Engineer: The target is a transcriptional repressor from Bacillota, possibly just one domain of it: MERFTIQRKLILDAVSELGHARIKDISKYLEAESYNVSLATIYRNIDSLVNDDLLKKVTLNLKEDYYEIKNQPNHDHFICEKCGKIIDVAPKFNDQKEYVDDLGNLVTSIAVTYYGICKDCKQKSK

The starting binder is a nanobody, numbered sequentially rather than by an antibody scheme: QVQLQESGGGLVQAGGSLRLSCAASGRTDFINDMGWFRQAPGKEREFVATISWDSGYTYYTDSVKGRFTISRDNAKNTVYLQMNSLKPDDTAVYYCAATFRASSWYYQPSAYRYWGQGTQVTVSS

This is the structural model for those sequences.
């Protein structure tokens, strides 16, 4: 088991509190708690936490990756194209069971991502 | 961490009005949504209203639409619930709640990480 450090715990707690967090969101959150943790340290801990299945990467857009806690109820994501906010949404598919599809493939998981304009951005554009 | 403190509860006659306040302290600049829930004796905690911290967009449960208004004062980190035309069925402990997360299930208590201690509202006939 990898040694648990205070910085690793702080970063994991930050992601848990924020729900979906970029590296800069984590940095801002820790600074607000009076912790000065370098971006390099945050990157290393995020990589370690993902490798240990404590976090998962939410999106692969080219600009920035988001992270969330791995162990939580199933959900899908809505990504706002204007502000980048990630919104948790109820899953439309039950992906708790593996199944064999019509082509004989074993389906082990399903992930759905919606893209659009969130309610807050629609309201601000009025 | 966010600390929430409700105030403004009390006893009121049916048809009357009350205004609840919820002051937030701590990491208030991370709040995404704040809202109000209520719990009558022997019942589960139920959704009343929520407000988006950034945009001011509001949601209400059907039974309070037109009678209750949620509002916010970002400078004071405070959310208000103006309750008009109160009915005996509105009798409950009212809880303020807050979350840093955005989700489509804003009506479920599980969407909210931070809770106040509650304030009693009693509506007599």
């Amino acid at each position: 088991m990898e040694r648990f450090t205070i910085q690793r715990k702080l970063i994991l707690d930050a992601v848990s509190e924020l729900g979906h967090a970029r590296i800069k969101d984590i940095s801002k959150y820790l600074e607000a708690e009076s912790y000065n943790v370098s971006l390099a340290t945050i990157y290393r801990n995020i990589d370690s936490l993902v490798n240990d299945d404590l976090l998962k990467k939410v999106t692969l857009n080219l600009k920035e990756d988001y992270y969330e806690i791995k162990n939580q109820p199933n959900h899908d994501h809505f990504i706002c194209e204007k502000c980048g906010k990630i919104i948790d949404v109820a899953p439309k598919f039950n992906d708790q069971k593996e199944y064999v599809d019509d082509l004989g493939n074993l389906v082990t998981s399903i992930a759905v991502t919606y893209y659009g304009i969130c309610k807050d951005c629609k309201q601000k554009s009025k | 961490q966010v600390q929430l403190q409700e105030s403004g509860g009390g006893l009121v006659q049916a048809g009357g009005s009350l205004r609840l306040s919820c002051a937030a302290s701590g990491r208030t600049d991370f709040i995404n949504d704040m809202g109000w829930f209520r719990q009558a004796p022997g019942k589960e905690r139920e959704f009343v209203a929520t407000i988006s911290w950034d945009s001011g967009y509001t949601y209400y449960t059907d039974s309070v639409k037109g009678r209750f208004t949620i509002s916010r004062d970002n400078a004071k980190n405070t959310v208000y619930l103006q309750m008009n035309s109160l009915k005996p069925d509105d009798t409950a402990v009212y809880y303020c709640a807050a979350t840093f997360r955005a989700s489509s299930w804003y009506y479920q208590p599980s969407a909210y990480r931070y809770w106040g201690q509650g304030t009693q509202v009693t509506v007599s006939s």

How does it sit?

Analyst: The structures here are predicted, and every binding outcome comes from scoring their interfaces, with nothing measured. In CDR1, Arg27 and Phe30 meet the target helix carrying Tyr29, Ala32 and Glu33. In CDR2, Ser52 and Ser55 hydrogen-bond to target Asp120. CDR3 touches the target around Glu17, then pairs its backbone with a target strand at Asp88.

Engineer: What happens with arginine 101 to lysine and arginine 113 to lysine, both in CDR3?

Analyst: Arg101 hydrogen-bonds to the backbone of target Ser16 and touches Gly19, while Arg113 forms a salt bridge with target Glu17. The design is about level by the score, so the parent sequence stays. Lys101 loses the hydrogen bond, but Lys113 keeps the bridge, and binder Ser104 gains a bond to the backbone of target Ala90. Preserving both positive charges probably limits the disturbance.

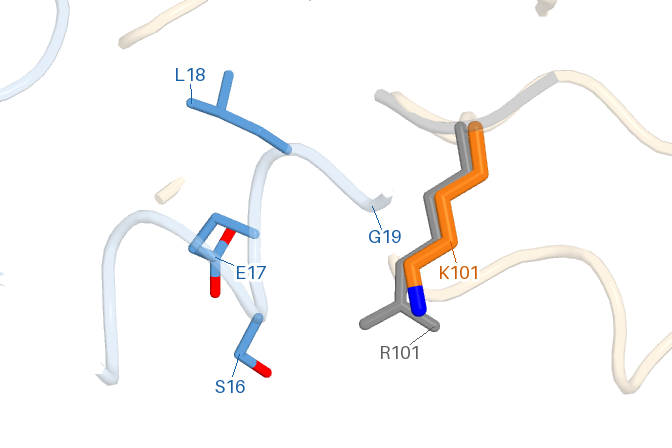
Arginine 101 to lysine, with the old side chain gray, the new one orange, and target Ser16 through Gly19 blue. These views use one predicted model apiece and draw its polar contacts as dashes; the discussion ignores those that don't recur across predictions.

Engineer: And tyrosine 114 to histidine?

Analyst: This CDR3 tyrosine hydrogen-bonds to target Glu17. The design comes out ahead in the prediction and becomes the parent sequence. Histidine keeps that bond, while binder Arg27 and Ser104 gain hydrogen bonds to the target backbone at Tyr29 and Ala90, respectively. The smaller ring may let the loops settle differently.

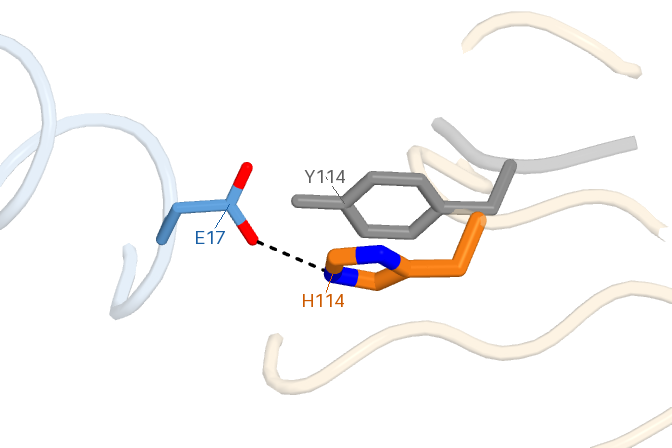
Tyrosine 114 to histidine, beside target Glu17.

Engineer: What about glycine 56 to serine in CDR2?

Analyst: Gly56 only grazes target Gln123. The design is far inferior by the score and is dropped. The model cannot place this binder reliably, so contacts offer no explanation. Possibly the loop needs a backbone shape that glycine adopts more easily than other residues.

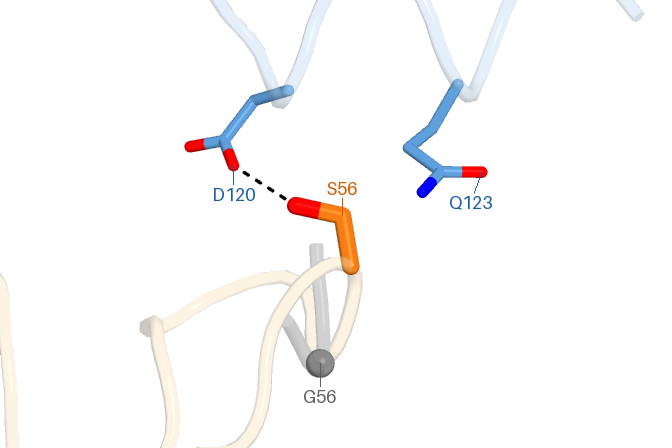
Glycine 56 to serine, near target Asp120 and Gln123.

Engineer: How does phenylalanine 100 to isoleucine fare?

Analyst: Phe100, in CDR3, rests against target Glu17 and Tyr29. With isoleucine, the nanobody is predicted to bind much more weakly, so phenylalanine stays. Ile100 touches target Glu17 and Leu18 but misses Tyr29. Binder Arg101 also trades its bond to target Ser16 for a salt bridge with Asp88. The flat ring probably positions the loop in a way the shorter, branched side chain cannot.

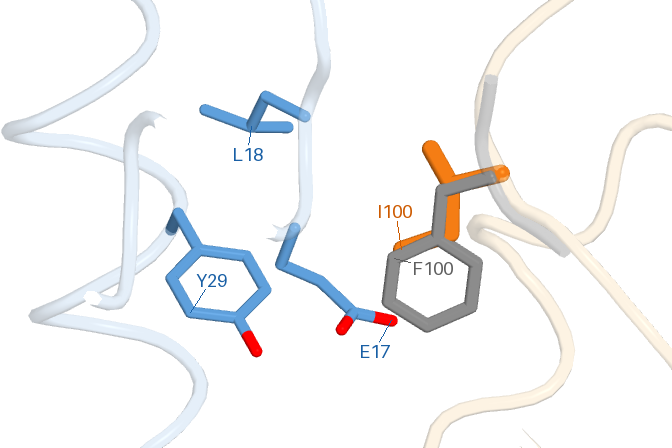
Phenylalanine 100 to isoleucine, among target Glu17, Leu18 and Tyr29.

Engineer: What of aspartate 54 to tryptophan with serine 103 to tyrosine?

Analyst: Asp54, in CDR2, forms a salt bridge with target Lys124, though it lies near the similarly charged Asp120. Ser103, in CDR3, touches target Asp88. This design falls far behind in the prediction and is discarded. No dependable binding arrangement emerges. Lost charge pairing or added bulk could be responsible, and the two substitutions cannot be separated.

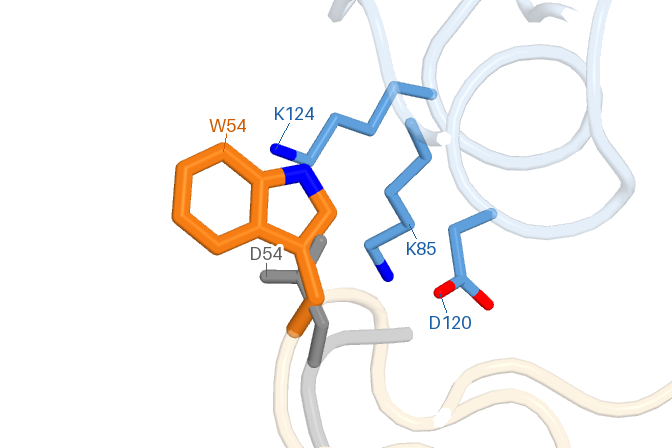
Aspartate 54 to tryptophan, with target Lys85, Asp120 and Lys124.

Engineer: And tyrosine 57 to tryptophan with alanine 102 to asparagine?

Analyst: Tyr57, in CDR2, lies against target Lys119. Ala102, in CDR3, touches target Lys85 and Ile87 and pairs backbones with Asp88. The design is superior by the score, and both substitutions enter the parent sequence.

The new residues keep those contacts. Elsewhere, binder Asp54 gains a salt bridge to target Lys85 and binder Ser55 reaches target Lys124, while binder Asn32 and Tyr59 lose contacts. Binder Ser104 shifts a hydrogen bond from target Ala90 to Asp88. This rearrangement may explain the gain, but neither substitution can be credited alone.

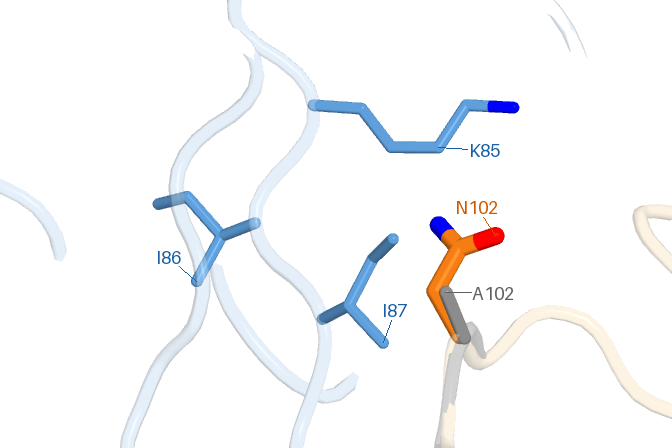
Alanine 102 to asparagine, alongside target Lys85, Ile86 and Ile87.

Engineer: What does arginine 27 to threonine do in CDR1?

Analyst: Arg27 hydrogen-bonds to target Tyr29 and forms a salt bridge with Glu33. The threonine design is predicted to bind more tightly and becomes the parent sequence. Thr27 sits against target Ala32 and Glu33, hydrogen-bonding to the latter. An exposed salt bridge often contributes little, and a short polar side chain may cost less to hold still than a flexible arginine.

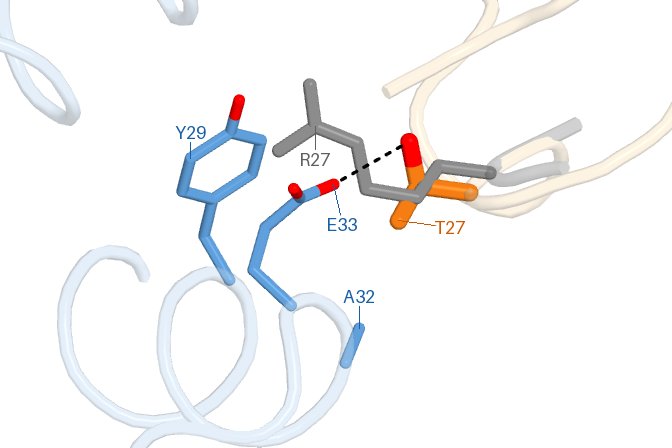
Arginine 27 to threonine, facing target Tyr29, Ala32 and Glu33.

Engineer: How about phenylalanine 30 to asparagine with arginine 113 to tryptophan?

Analyst: Binder Phe30 covers target Leu18, Lys28, Tyr29 and Ala32, and binder Arg113 pairs with target Glu17. By the model, this design is less likely to bind, so neither substitution is kept. Asn30 reaches only target Leu18, and Trp113 gives up the salt bridge to touch target Ser16. Either the reduced nonpolar contact or the lost charge pair could matter.

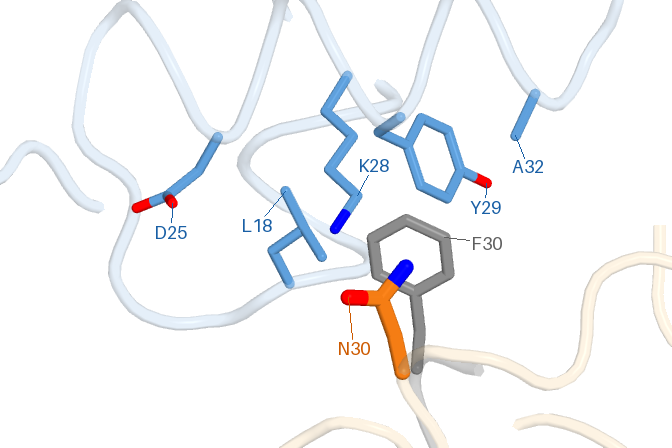
Phenylalanine 30 to asparagine, near target Leu18, Lys28, Tyr29 and Ala32.

Engineer: And serine 52 to leucine?

Analyst: This CDR2 serine hydrogen-bonds to target Asp120. Leucine comes out far behind in the prediction and is not retained. It presses against target Lys119 and Asp120 without the hydrogen bond, and binder Asp54 loses its bridge to target Lys85. A bulky nonpolar group is probably a poor neighbor for a carboxylate that previously had a hydroxyl partner.

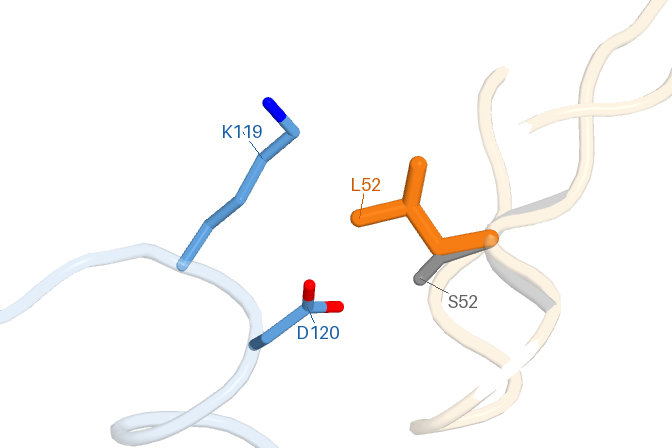
Serine 52 to leucine, beside target Lys119 and Asp120.

Engineer: What does arginine 101 to lysine do by itself?

Analyst: Binder Arg101 now hydrogen-bonds to both the backbone and side chain of target Ser16 and touches Gly19. Predicted binding is essentially unchanged, and the parent sequence keeps arginine. Lysine preserves everything but the bond to the serine side chain, suggesting that this bond adds little.

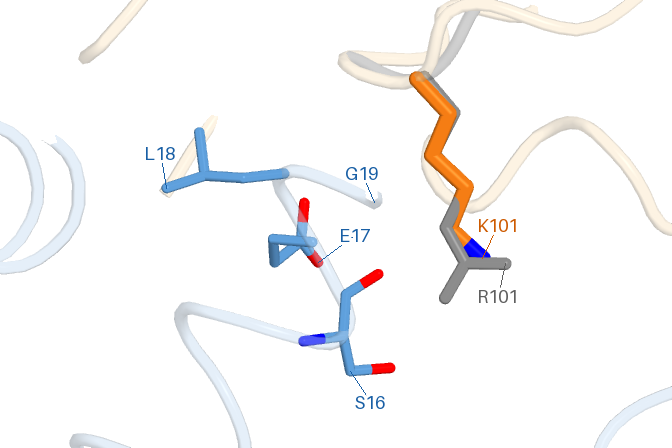
Arginine 101 to lysine, with target Ser16, Glu17, Leu18 and Gly19.

Engineer: And phenylalanine 30 to alanine?

Analyst: The CDR1 ring spans target Leu18, Lys28, Tyr29 and Ala32. Alanine is inferior by the score, so it is set aside. Its methyl group only brushes target Leu18, and binder Asn102 loses contact with target Lys85. Since this is a single substitution, it suggests that covering the largely nonpolar patch matters in its own right.

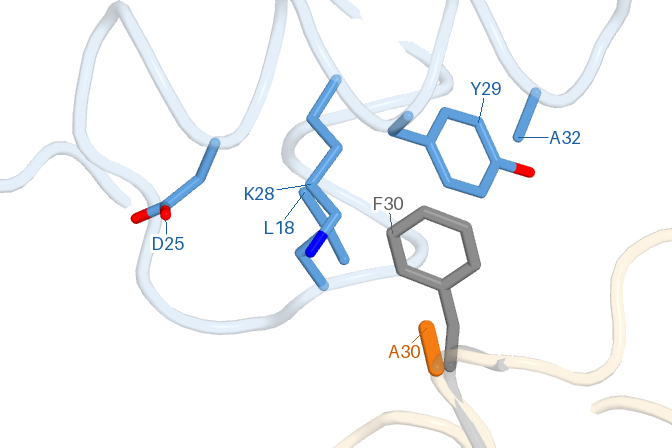
Phenylalanine 30 to alanine, opposite target Leu18, Lys28, Tyr29 and Ala32.

Engineer: What about phenylalanine 30 to methionine with arginine 101 to lysine?

Analyst: Binder Phe30 occupies that same patch, and binder Arg101 meets target Ser16 and Gly19. The pair is predicted to bind more weakly and is not carried forward. Met30 touches target Lys28 and Tyr29 but misses Leu18 and Ala32. Lys101 keeps the backbone bond and also touches target Glu17. Because lysine alone is neutral, methionine is the likely cause, perhaps because a thin chain covers less surface than a ring.

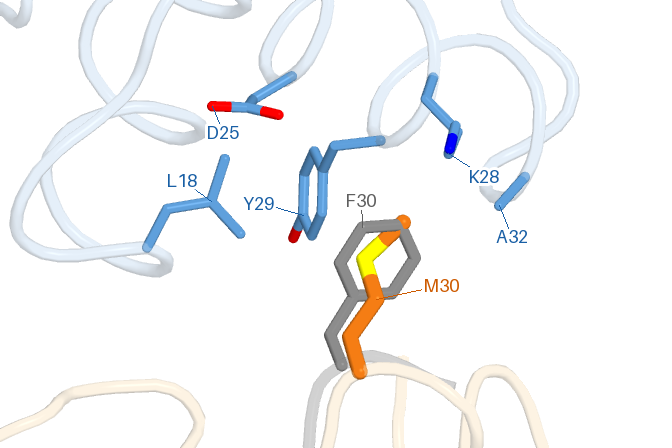
Phenylalanine 30 to methionine, with target Leu18, Lys28, Tyr29 and Ala32.

Engineer: How do asparagine 102 to leucine and serine 104 to aspartate fare together?

Analyst: Both CDR3 residues pair backbones with target Asp88. Asn102 also touches target Lys85 and Ile87, and Ser104 touches target Val89. The prediction is roughly a tie, leaving the parent sequence as it is. Those contacts persist, and Asp104 hydrogen-bonds to the target backbone at Ala90 in place of serine's extra bond at Asp88. This stretch probably tolerates different side chains because the main chain does the pairing.

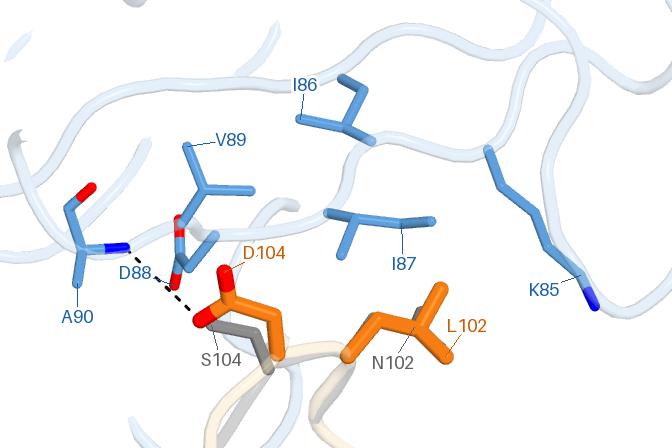
Asparagine 102 to leucine and serine 104 to aspartate, along target Lys85 through Ala90.

Engineer: And tryptophan 105 to glutamate?

Analyst: Trp105, in CDR3, lies over target Asp88, Val89 and Ala90. The design is about as likely to bind, by the model, and tryptophan stays. Glu105 makes only glancing contact with target Ala90. The ring apparently contributes less than its size suggests, though the contacts do not show why.

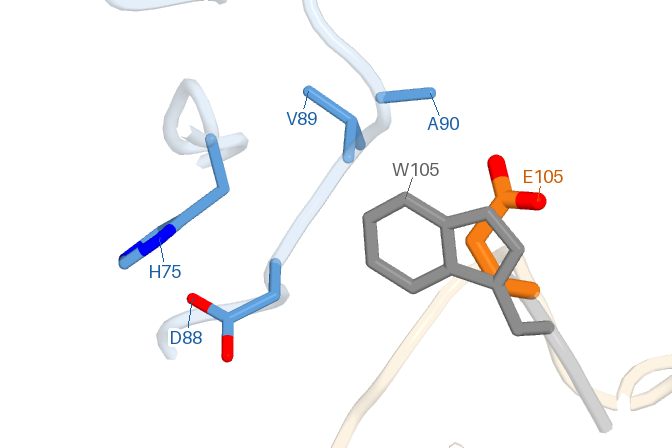
Tryptophan 105 to glutamate, near target His75, Asp88, Val89 and Ala90.

Engineer: What happens with serine 52 to glutamine and serine 104 to asparagine?

Analyst: Binder Ser52 bonds to target Asp120, while binder Ser104 meets target Asp88 and Val89. By the score, the design is far inferior, and both serines remain. Gln52 touches target Asp120 without a hydrogen bond, Asn104 keeps only its backbone pairing, and binder Asp54 loses its bridges to target Lys85 and Lys124. Crowding at position 52 would fit the leucine result there, although Asn104 may also contribute.

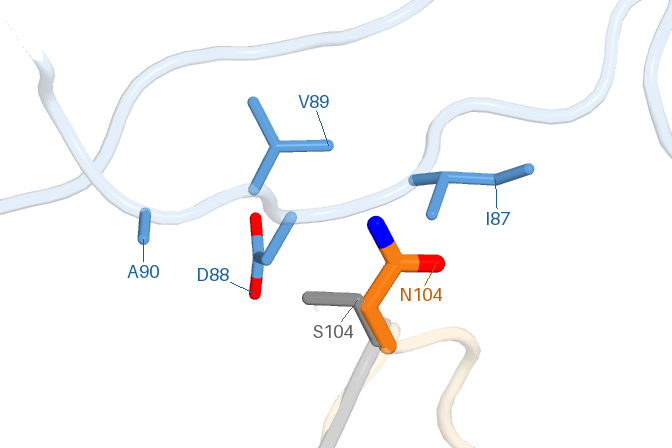
Serine 104 to asparagine, beside target Ile87 through Ala90.

Engineer: What about tryptophan 105 to methionine?

Analyst: The binder's tryptophan again starts against target Asp88, Val89 and Ala90. Methionine comes out about even in the prediction, so the parent sequence holds. It touches all of those residues. With glutamate also tolerated, this position seems to ask little of its side chain.

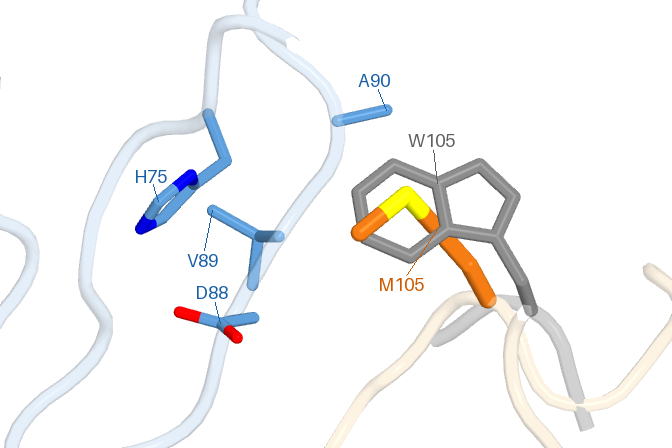
Tryptophan 105 to methionine, with target His75, Asp88, Val89 and Ala90.

Engineer: And phenylalanine 30 to tryptophan?

Analyst: Binder Phe30 contacts target Leu18, Lys28, Tyr29 and Ala32. Tryptophan is predicted to bind about equally well, and phenylalanine is kept. Trp30 covers the whole patch, unlike asparagine, alanine or methionine, which points to a preference for a broad aromatic face. Binder Asn102 loses contact with target Lys85 here as in those designs, so that loss is unlikely to explain their decline.

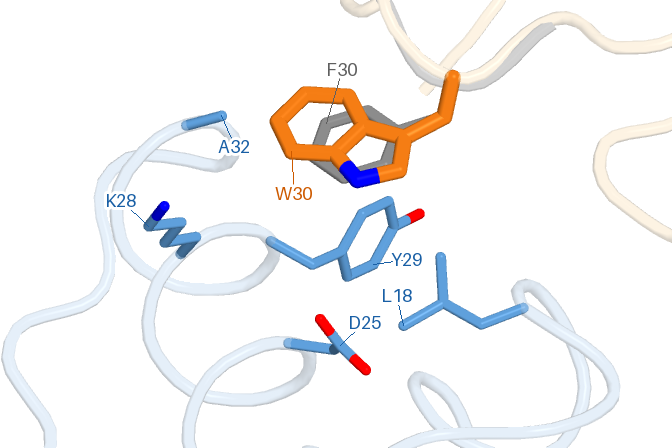
Phenylalanine 30 to tryptophan, among target Leu18, Lys28, Tyr29 and Ala32.

Engineer: Which design is best overall?

Analyst: It combines arginine 27 to threonine, tyrosine 57 to tryptophan, alanine 102 to asparagine and tyrosine 114 to histidine. It comes out far ahead of the start in the prediction, although confidence in its interface is only moderate.

Its sequence is: QVQLQESGGGLVQAGGSLRLSCAASGTTDFINDMGWFRQAPGKEREFVATISWDSGWTYYTDSVKGRFTISRDNAKNTVYLQMNSLKPDDTAVYYCAATFRNSSWYYQPSAYRHWGQGTQVTVSS

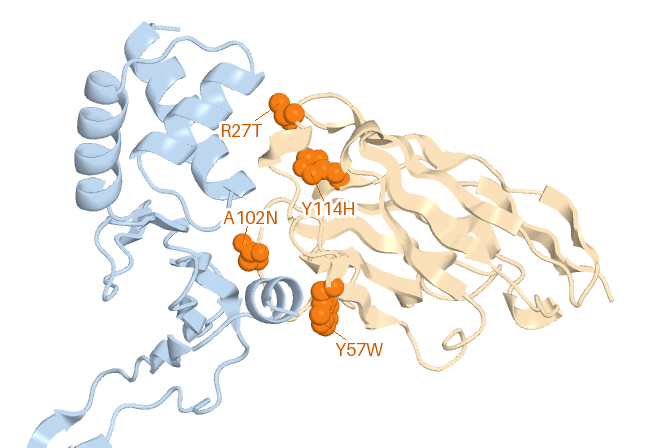
The whole final complex, with the target pale blue, the binder pale orange, and side chains that differ from the start as orange spheres.

Engineer: What does this target want from a binder?

Analyst: The predictions favor aromatic rings around target Tyr29: phenylalanine or tryptophan at binder position 30, and phenylalanine at 100. Nearby, they prefer threonine to arginine at binder position 27, facing target Glu33, and histidine to tyrosine at 114, facing target Glu17. A positive residue at binder position 113 also pairs with that glutamate, though its importance is not isolated.

In CDR2, they favor a small hydrogen-bonding serine at 52 for target Asp120, and glycine at 56. The best design also has binder Asp54 bridging target Lys85 and Lys124, and CDR3 positions 102 and 104 pairing backbones with target Asp88. Binder Trp57 and Asn102 are supported only as a pair.

Binder position 101 accepts lysine, and 105 accepts quite different side chains. The predictions argue against enlarging binder Ser52, adding a side chain at Gly56, or removing the rings at 30 and 100.